Q: The target is the DNA binding HTH domain-containing protein from Hyphomonas beringensis: MEAISPIPIKDESGELRALQDVERDILQYAIDFYDGHMSEVSRRLGIGRSTLYRKVREYDLDVRAEREAS

The starting nanobody, numbered sequentially like the target, is: QVQLVESGGGSVQAGGSLRLSCAASGYTLSNHIVAWFRQAPGKGDERVAVIASAFGLTNYADSVKGRFTISQDNAKNTVYLQMNSLKPEDTALYYCASLKYGPGRRTPPNWGQGTQVTVSS

Modelled complex:
């Protein structure tokens, strides 16, 4: 499925991107948009929490958890 | 040079309203996630609102839902936070951040320096 906005499914040469690269970008966006609240990300994307955490590890995603006082 | 600058803070009595602005220069906010954070003395940062206008999405912290509204004016390259029904516990330094999204290496957020909001009872 084509991204509605600036997460493209094609690379600069016009070829389809690898599916995992598109998924990685979508997951990273969702984590950022929901401020690292993984239950919201899981619910919104329709994937289980354990699957989400596995993908975070597999894709080396950044979980933005900068909500704590230093 | 890129900058993100907040304005509109000040002092107001409980029940009052303020509108904060977060203006970007040197880059365009339309392909960024833009969020408002606040930091009260002795507390950690709280993200109070976020907008991703390219997707038409907004989200709010439960503590401000129904009282705060985030919006974006791409022609002015500015994000706003309308704060209504203000309470003393809303007193904080409010600052915005923007984060570009999309393919490629993830870049660090751009952060503003903040604008003080003080709500007295």
């Amino acid at each position: 499925m084509e991204a509605i906005s600036p997460i493209p499914i094609k690379d600069e040469s016009g070829e389809l991107r690898a599916l995992q690269d598109v998924e990685r970008d979508i997951l990273q966006y969702a984590i950022d948009f929901y401020d690292g609240h993984m239950s919201e990300v899981s619910r919104r994307l329709g994937i289980g929490r354990s699957t989400l955490y596995r993908k975070v590890r597999e894709y080396d995603l950044d979980v933005r958890a900068e909500r704590e006082a230093s | 040079q890129v900058q993100l600058v907040e304005s509109g803070g000040g002092s107001v009595q409980a029940g009052g309203s303020l509108r904060l602005s977060c203006a970007a220069s040197g880059y365009t906010l339309s392909n960024h996630i833009v969020a408002w954070f606040r930091q009260a003395p002795g507390k950690g940062d709280e993200r109070v609102a976020v907008i991703a206008s390219a997707f038409g999405l907004t989200n709010y912290a439960d503590s401000v839902k129904g009282r705060f509204t985030i919006s974006q004016d791409n022609a002015k390259n500015t994000v706003y936070l309308q704060m209504n029904s203000l309470k003393p516990e809303d007193t904080a330094l409010y600052y915005c951040a923007s984060l570009k999204y999309g393919p490629g290496r993830r870049t660090p957020p751009n952060w503003g320096q903040g604008t003080q909001v003080t709500v007295s009872s």

A: All structures and binding effects here are a model's predictions, with nothing measured in an assay.

Q: Does L99E in the binder impair binding to the target?

A: Yes, predicted binding is impaired. L99, in CDR3, rests against target D32, whereas the glutamate variant cannot be placed reliably. Setting one negative charge beside another is the likely problem.

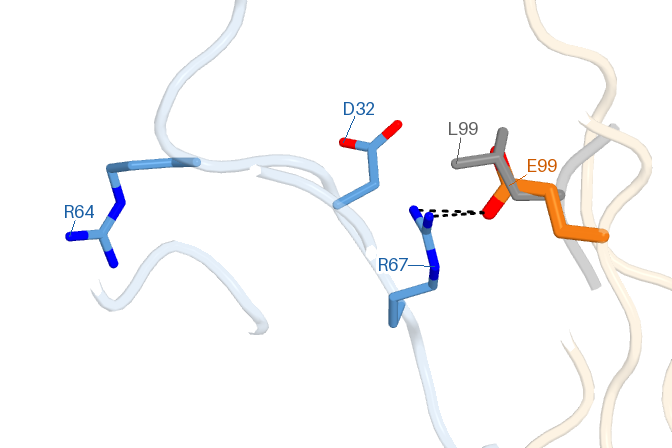
L99E near target D32, R64 and R67, with the old side chain gray, the new one orange and target residues blue. The close-ups each come from a single predicted structure, whose polar contacts are dashed; some don't hold up in repeat predictions, and the text doesn't count them.

Q: Is binding preserved in the A52K variant?

A: No, it's predicted to be reduced. A52, in CDR2, nestles against target Y29 and F33, and with lysine the binding geometry becomes uncertain. A long, charged side chain probably fits poorly against those rings.

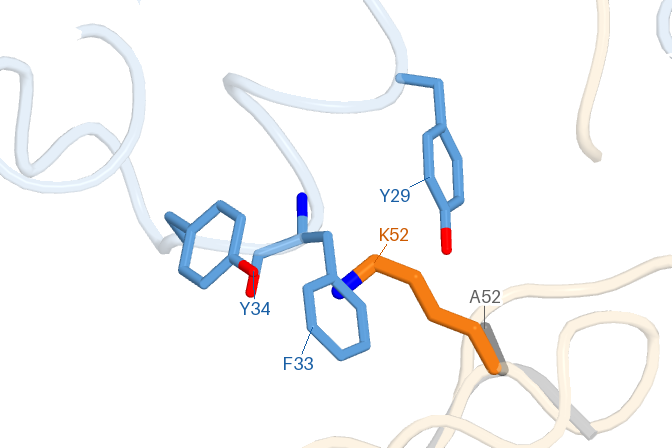
A52K, laid onto the earlier design's pose, with target Y29, F33 and Y34.

Q: Is G102E likely to strengthen binding?

A: Yes, it's predicted to, and it becomes the current lead. This CDR3 glycine grazes target P6, I7 and D25, and the glutamate only brushes D25. Binder G104 gains a backbone hydrogen bond to D25, while binder I33 and Y101 lose contact with target D32 and P6, respectively. The benefit may come from how the loop settles.

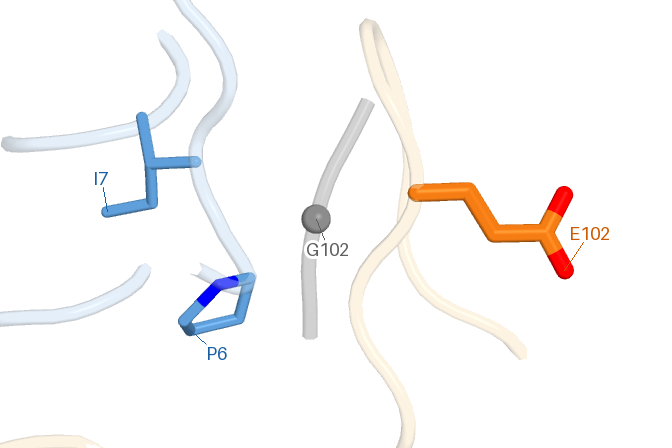
G102E with target P6 and I7.

Q: Does the Y101A variant bind less well than the current lead?

A: No, about as well in the model, though it isn't kept. Y101, in CDR3, lies against target Q28, Y29 and D32 and hydrogen-bonds to D32. Alanine retains only Y29, while binder I33 regains D32. Despite its contacts, the tyrosine seems dispensable here.

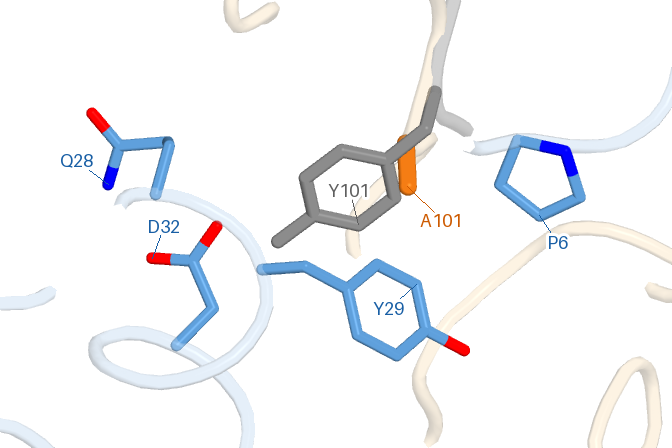
Y101A with target P6, Q28, Y29 and D32.

Q: Is the L99I/P108G variant predicted to be the better binder?

A: Yes, predicted better, so both CDR3 mutations join the current lead. Isoleucine meets target D32 as leucine does, and neither residue at binder position 108 has a lasting target contact. Binder Y101 returns to target P6. Because the mutations come together, neither can take the credit alone.

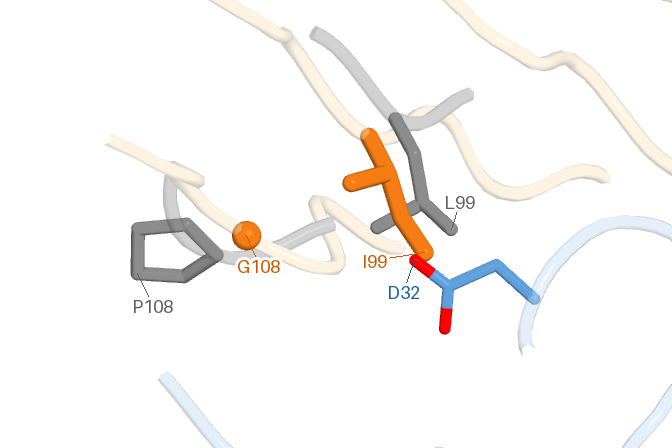
L99I/P108G with target D32.

Q: Does I33F impair binding?

A: Yes, predicted binding is severely impaired. Binder I33, in CDR1, sits against target Y29 and F33. Phenylalanine keeps both and adds target D32, so lost contacts don't explain the drop. A bulky, rigid ring may be hard to accommodate here.

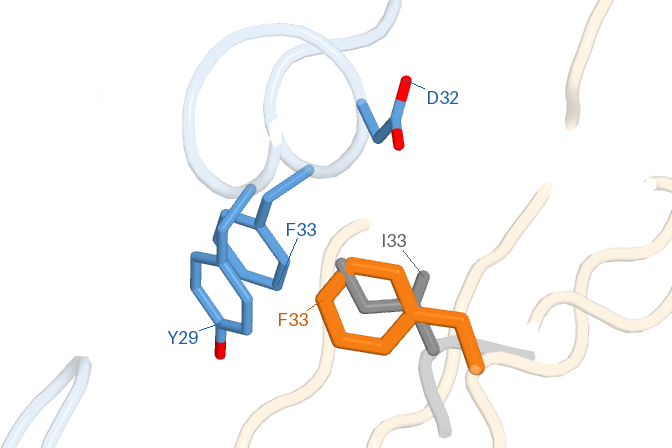
Binder I33F with target Y29, D32 and F33.

Q: Is binding preserved in the P109L variant?

A: No, it's reduced in the model. Neither proline nor leucine at this CDR3 position touches the target consistently, though binder Y101 loses target P6. Proline restricts the backbone, so it may help shape the loop.

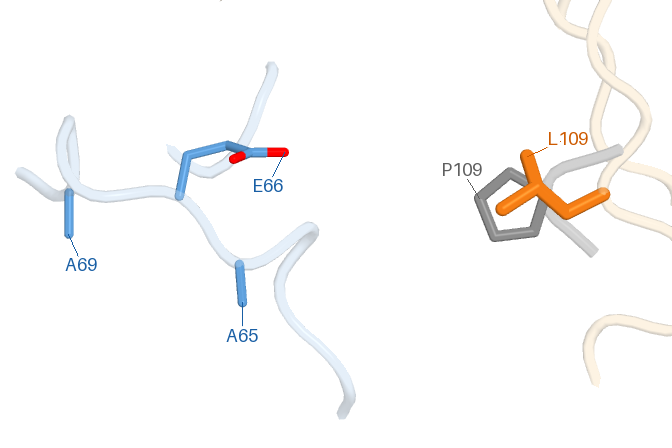
P109L with target A65, E66 and A69.

Q: Is P109I likely to strengthen binding?

A: No, it's expected to weaken it. Isoleucine also finds no stable contact, and binder Y101 again leaves target P6. Two hydrophobic replacements faring alike suggests that the cost lies in removing proline.

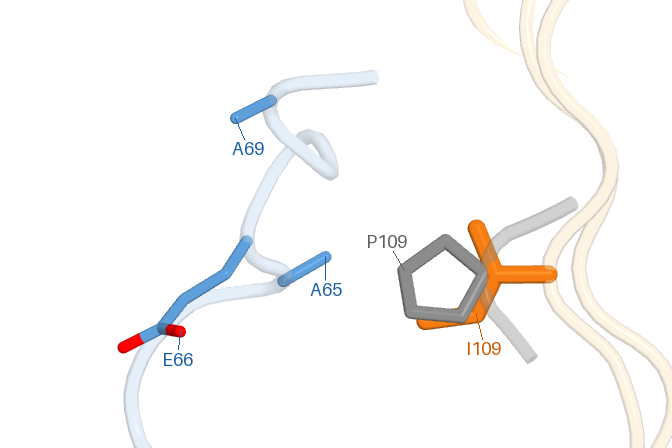
P109I with target A65, E66 and A69.

Q: Does the R106Y variant bind less well than the current lead?

A: Yes, far less well, by prediction. R106, in CDR3, lies along target Q28 and D62 and forms salt bridges with D32 and D62. The tyrosine variant has no dependable binding arrangement, plausibly because a neutral ring cannot replace a positive charge between two aspartates.

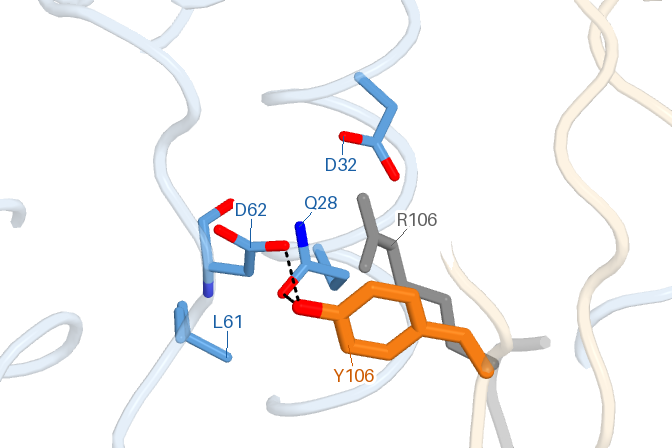
R106Y with target Q28, D32, L61 and D62.

Q: Is the L57Y variant predicted to be the better binder?

A: No, predicted worse. Both side chains at this CDR2 position lean on target F33, and binder Y101 loses target P6. That loss also accompanies the favorable G102E, so the contacts offer no clear explanation.

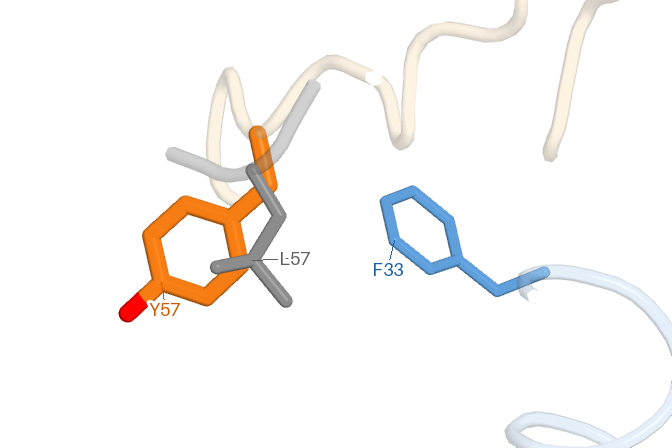
L57Y with target F33.

Q: Does P103G impair binding?

A: No, modelled binding is left intact, and the current lead stands. P103, in CDR3, rests on target P8 and R17, whereas glycine only skims I4, S5 and P8. Binder G104 loses its hydrogen bond to target D25, but binder E102 picks up target I4, which may compensate.

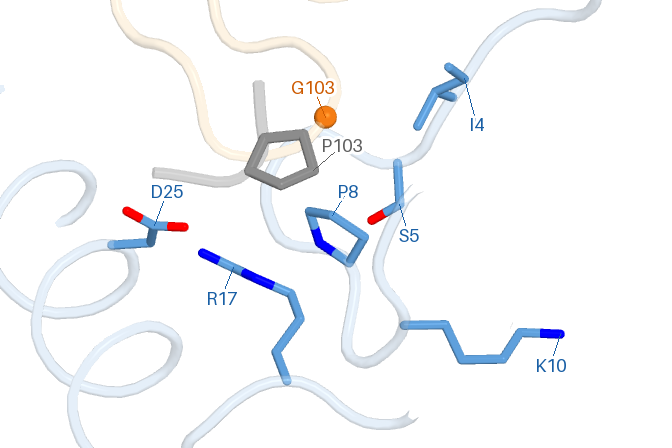
P103G with target I4, S5, P8, R17 and D25.

Q: Is binding preserved in the G104R variant?

A: Yes, essentially preserved in the prediction. Arginine keeps this CDR3 position's backbone hydrogen bond to target D25 and adds packing and a salt bridge with target D21. The cost of desolvating and ordering arginine may cancel the gain. Glycine stays.

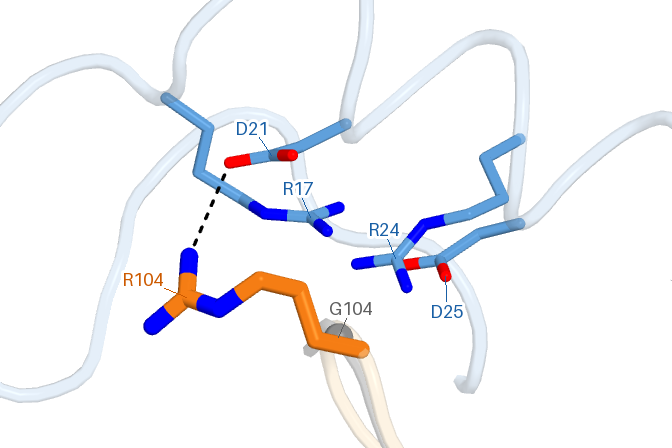
G104R with target R17, D21, R24 and D25.

Q: Is Y101K likely to strengthen binding?

A: No, it's predicted to weaken it. Lysine keeps the tyrosine's contacts with target P6 and Y29, but trades packing and a hydrogen bond at D32 for a salt bridge to D25. Binder R106 gains packing against D32. Since alanine is tolerated in an earlier lead, adding the charge may matter more than losing the ring.

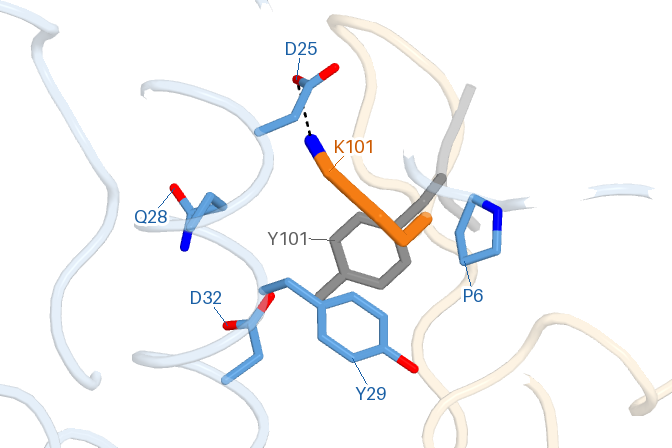
Y101K with target P6, D25, Q28, Y29 and D32.

Q: Does the P103Y variant bind less well than the current lead?

A: No, about as well in the model, and it isn't adopted. Tyrosine reaches target D11 and E12 instead of P8 and R17, and binder G104 loses its bond to target D25. As with glycine, the loop seems to tolerate a different set of contacts.

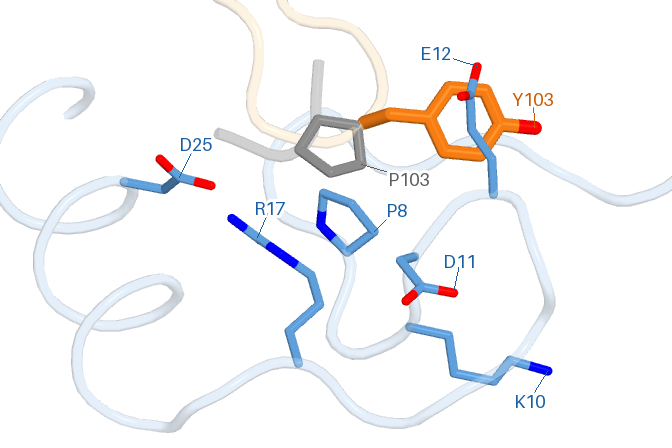
P103Y with target P8, D11, E12, R17 and D25.

Q: Is the N31L/Y101N variant predicted to be the better binder?

A: No, predicted worse. In CDR1, N31 touches target P6, while leucine touches I4. Asparagine at binder position 101 merely grazes the tyrosine's partners and lacks its hydrogen bond to target D32. Binder G104's bond to target D25 also goes. Either mutation, or both, could be responsible.

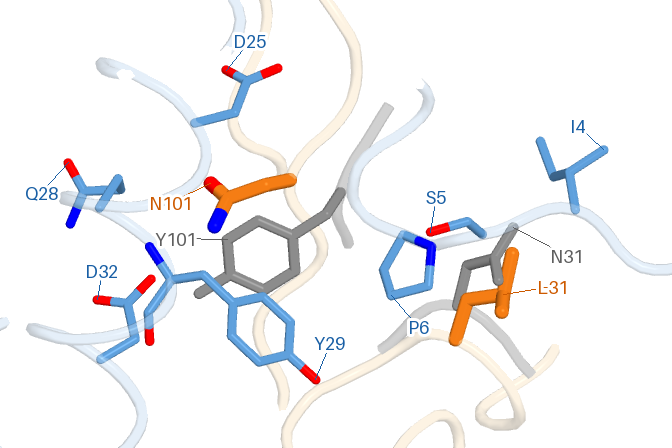
N31L/Y101N with target I4, P6, D25, Y29 and D32.

Q: Does A54V/E102N impair binding?

A: Yes, computed binding is impaired. Valine in CDR2 keeps alanine's contact with target P6, and asparagine in CDR3, like glutamate, just brushes P6 and D25. Binder R106 gains packing on target D32. These contacts neither explain the decline nor single out one mutation.

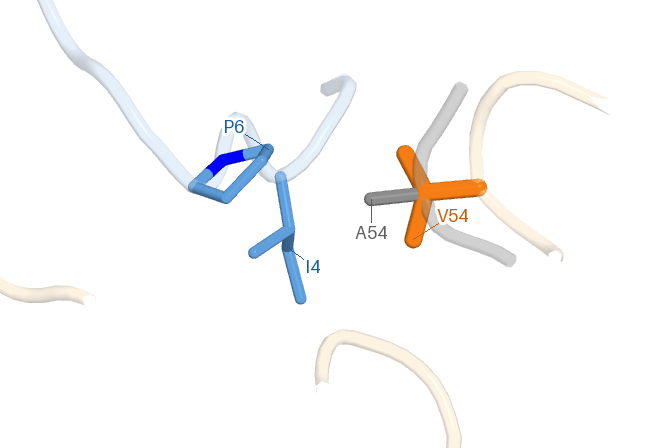
A54V with target I4 and P6.

Q: Is F55I likely to strengthen binding?

A: Yes, it's predicted to, and it joins the current lead. F55, in CDR2, covers target P6, I7 and Y29, and isoleucine retains P6 and Y29. Binder Y101 loses P6, while framework Q113 gains a backbone hydrogen bond to target R67. The smaller side chain may let the nanobody seat itself differently.

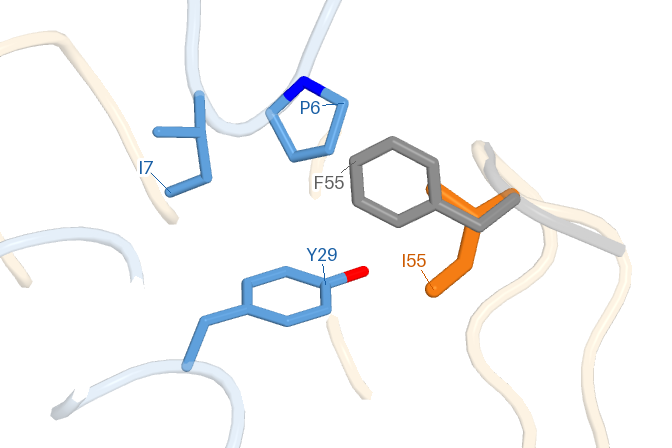
F55I with target P6, I7 and Y29.

Q: Does the I33M variant bind less well than the current lead?

A: No, predicted binding is comparable, and isoleucine stays. Methionine keeps target Y29 and F33 and adds D32, while binder N31 loses target P6. Phenylalanine has the same partners yet fares far worse, suggesting that a flexible chain fits where a ring doesn't.

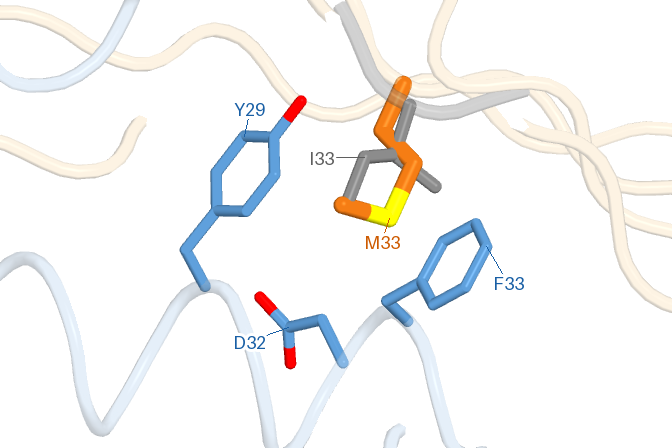
Binder I33M with target Y29, D32 and F33.

Q: Which design comes out best overall?

A: The one carrying F55I/L99I/G102E/P108G. It's predicted to bind far better than the starting nanobody, with moderate confidence in the modelled interface. Its sequence is: QVQLVESGGGSVQAGGSLRLSCAASGYTLSNHIVAWFRQAPGKGDERVAVIASAIGLTNYADSVKGRFTISQDNAKNTVYLQMNSLKPEDTALYYCASIKYEPGRRTGPNWGQGTQVTVSS

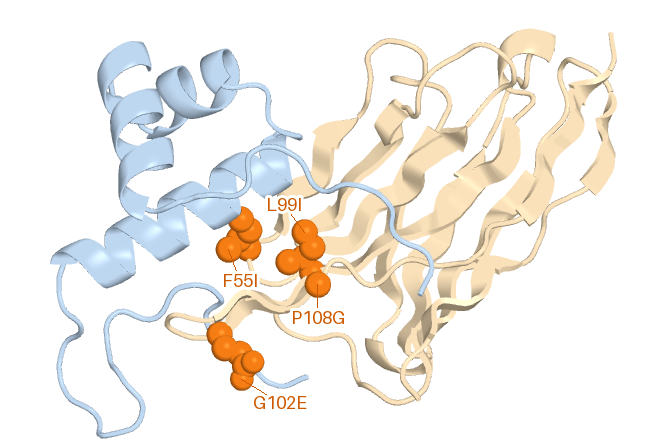
The final complex, with the target pale blue, the binder pale orange and side chains that differ from the start as orange spheres.

Q: What does this target want from a binder?

A: The predictions favor modestly sized, nonaromatic hydrophobic side chains around target P6, Y29 and F33. In the binder, that means isoleucine or methionine at 33, alanine at 52, isoleucine at 55 and leucine at 57. They also favor binder R106 bridging target D32 and D62, with an aliphatic residue at binder position 99 beside D32. Framework R47, Y95, W111 and Q113 extend the modelled interface, but no variant tests them.

Elsewhere in CDR3, they favor E102, P109 and the pair I99 and G108, perhaps through loop shape. Binder positions 103 and 104 tolerate the replacements tried, and 101 accepts tyrosine or alanine.

The binder changes they disfavor most are phenylalanine at 33 and tyrosine at 106, followed by glutamate at 99, lysine at 52 or 101, tyrosine at 57 and replacing P109. An extra contact or salt bridge is not enough by itself to improve predicted binding.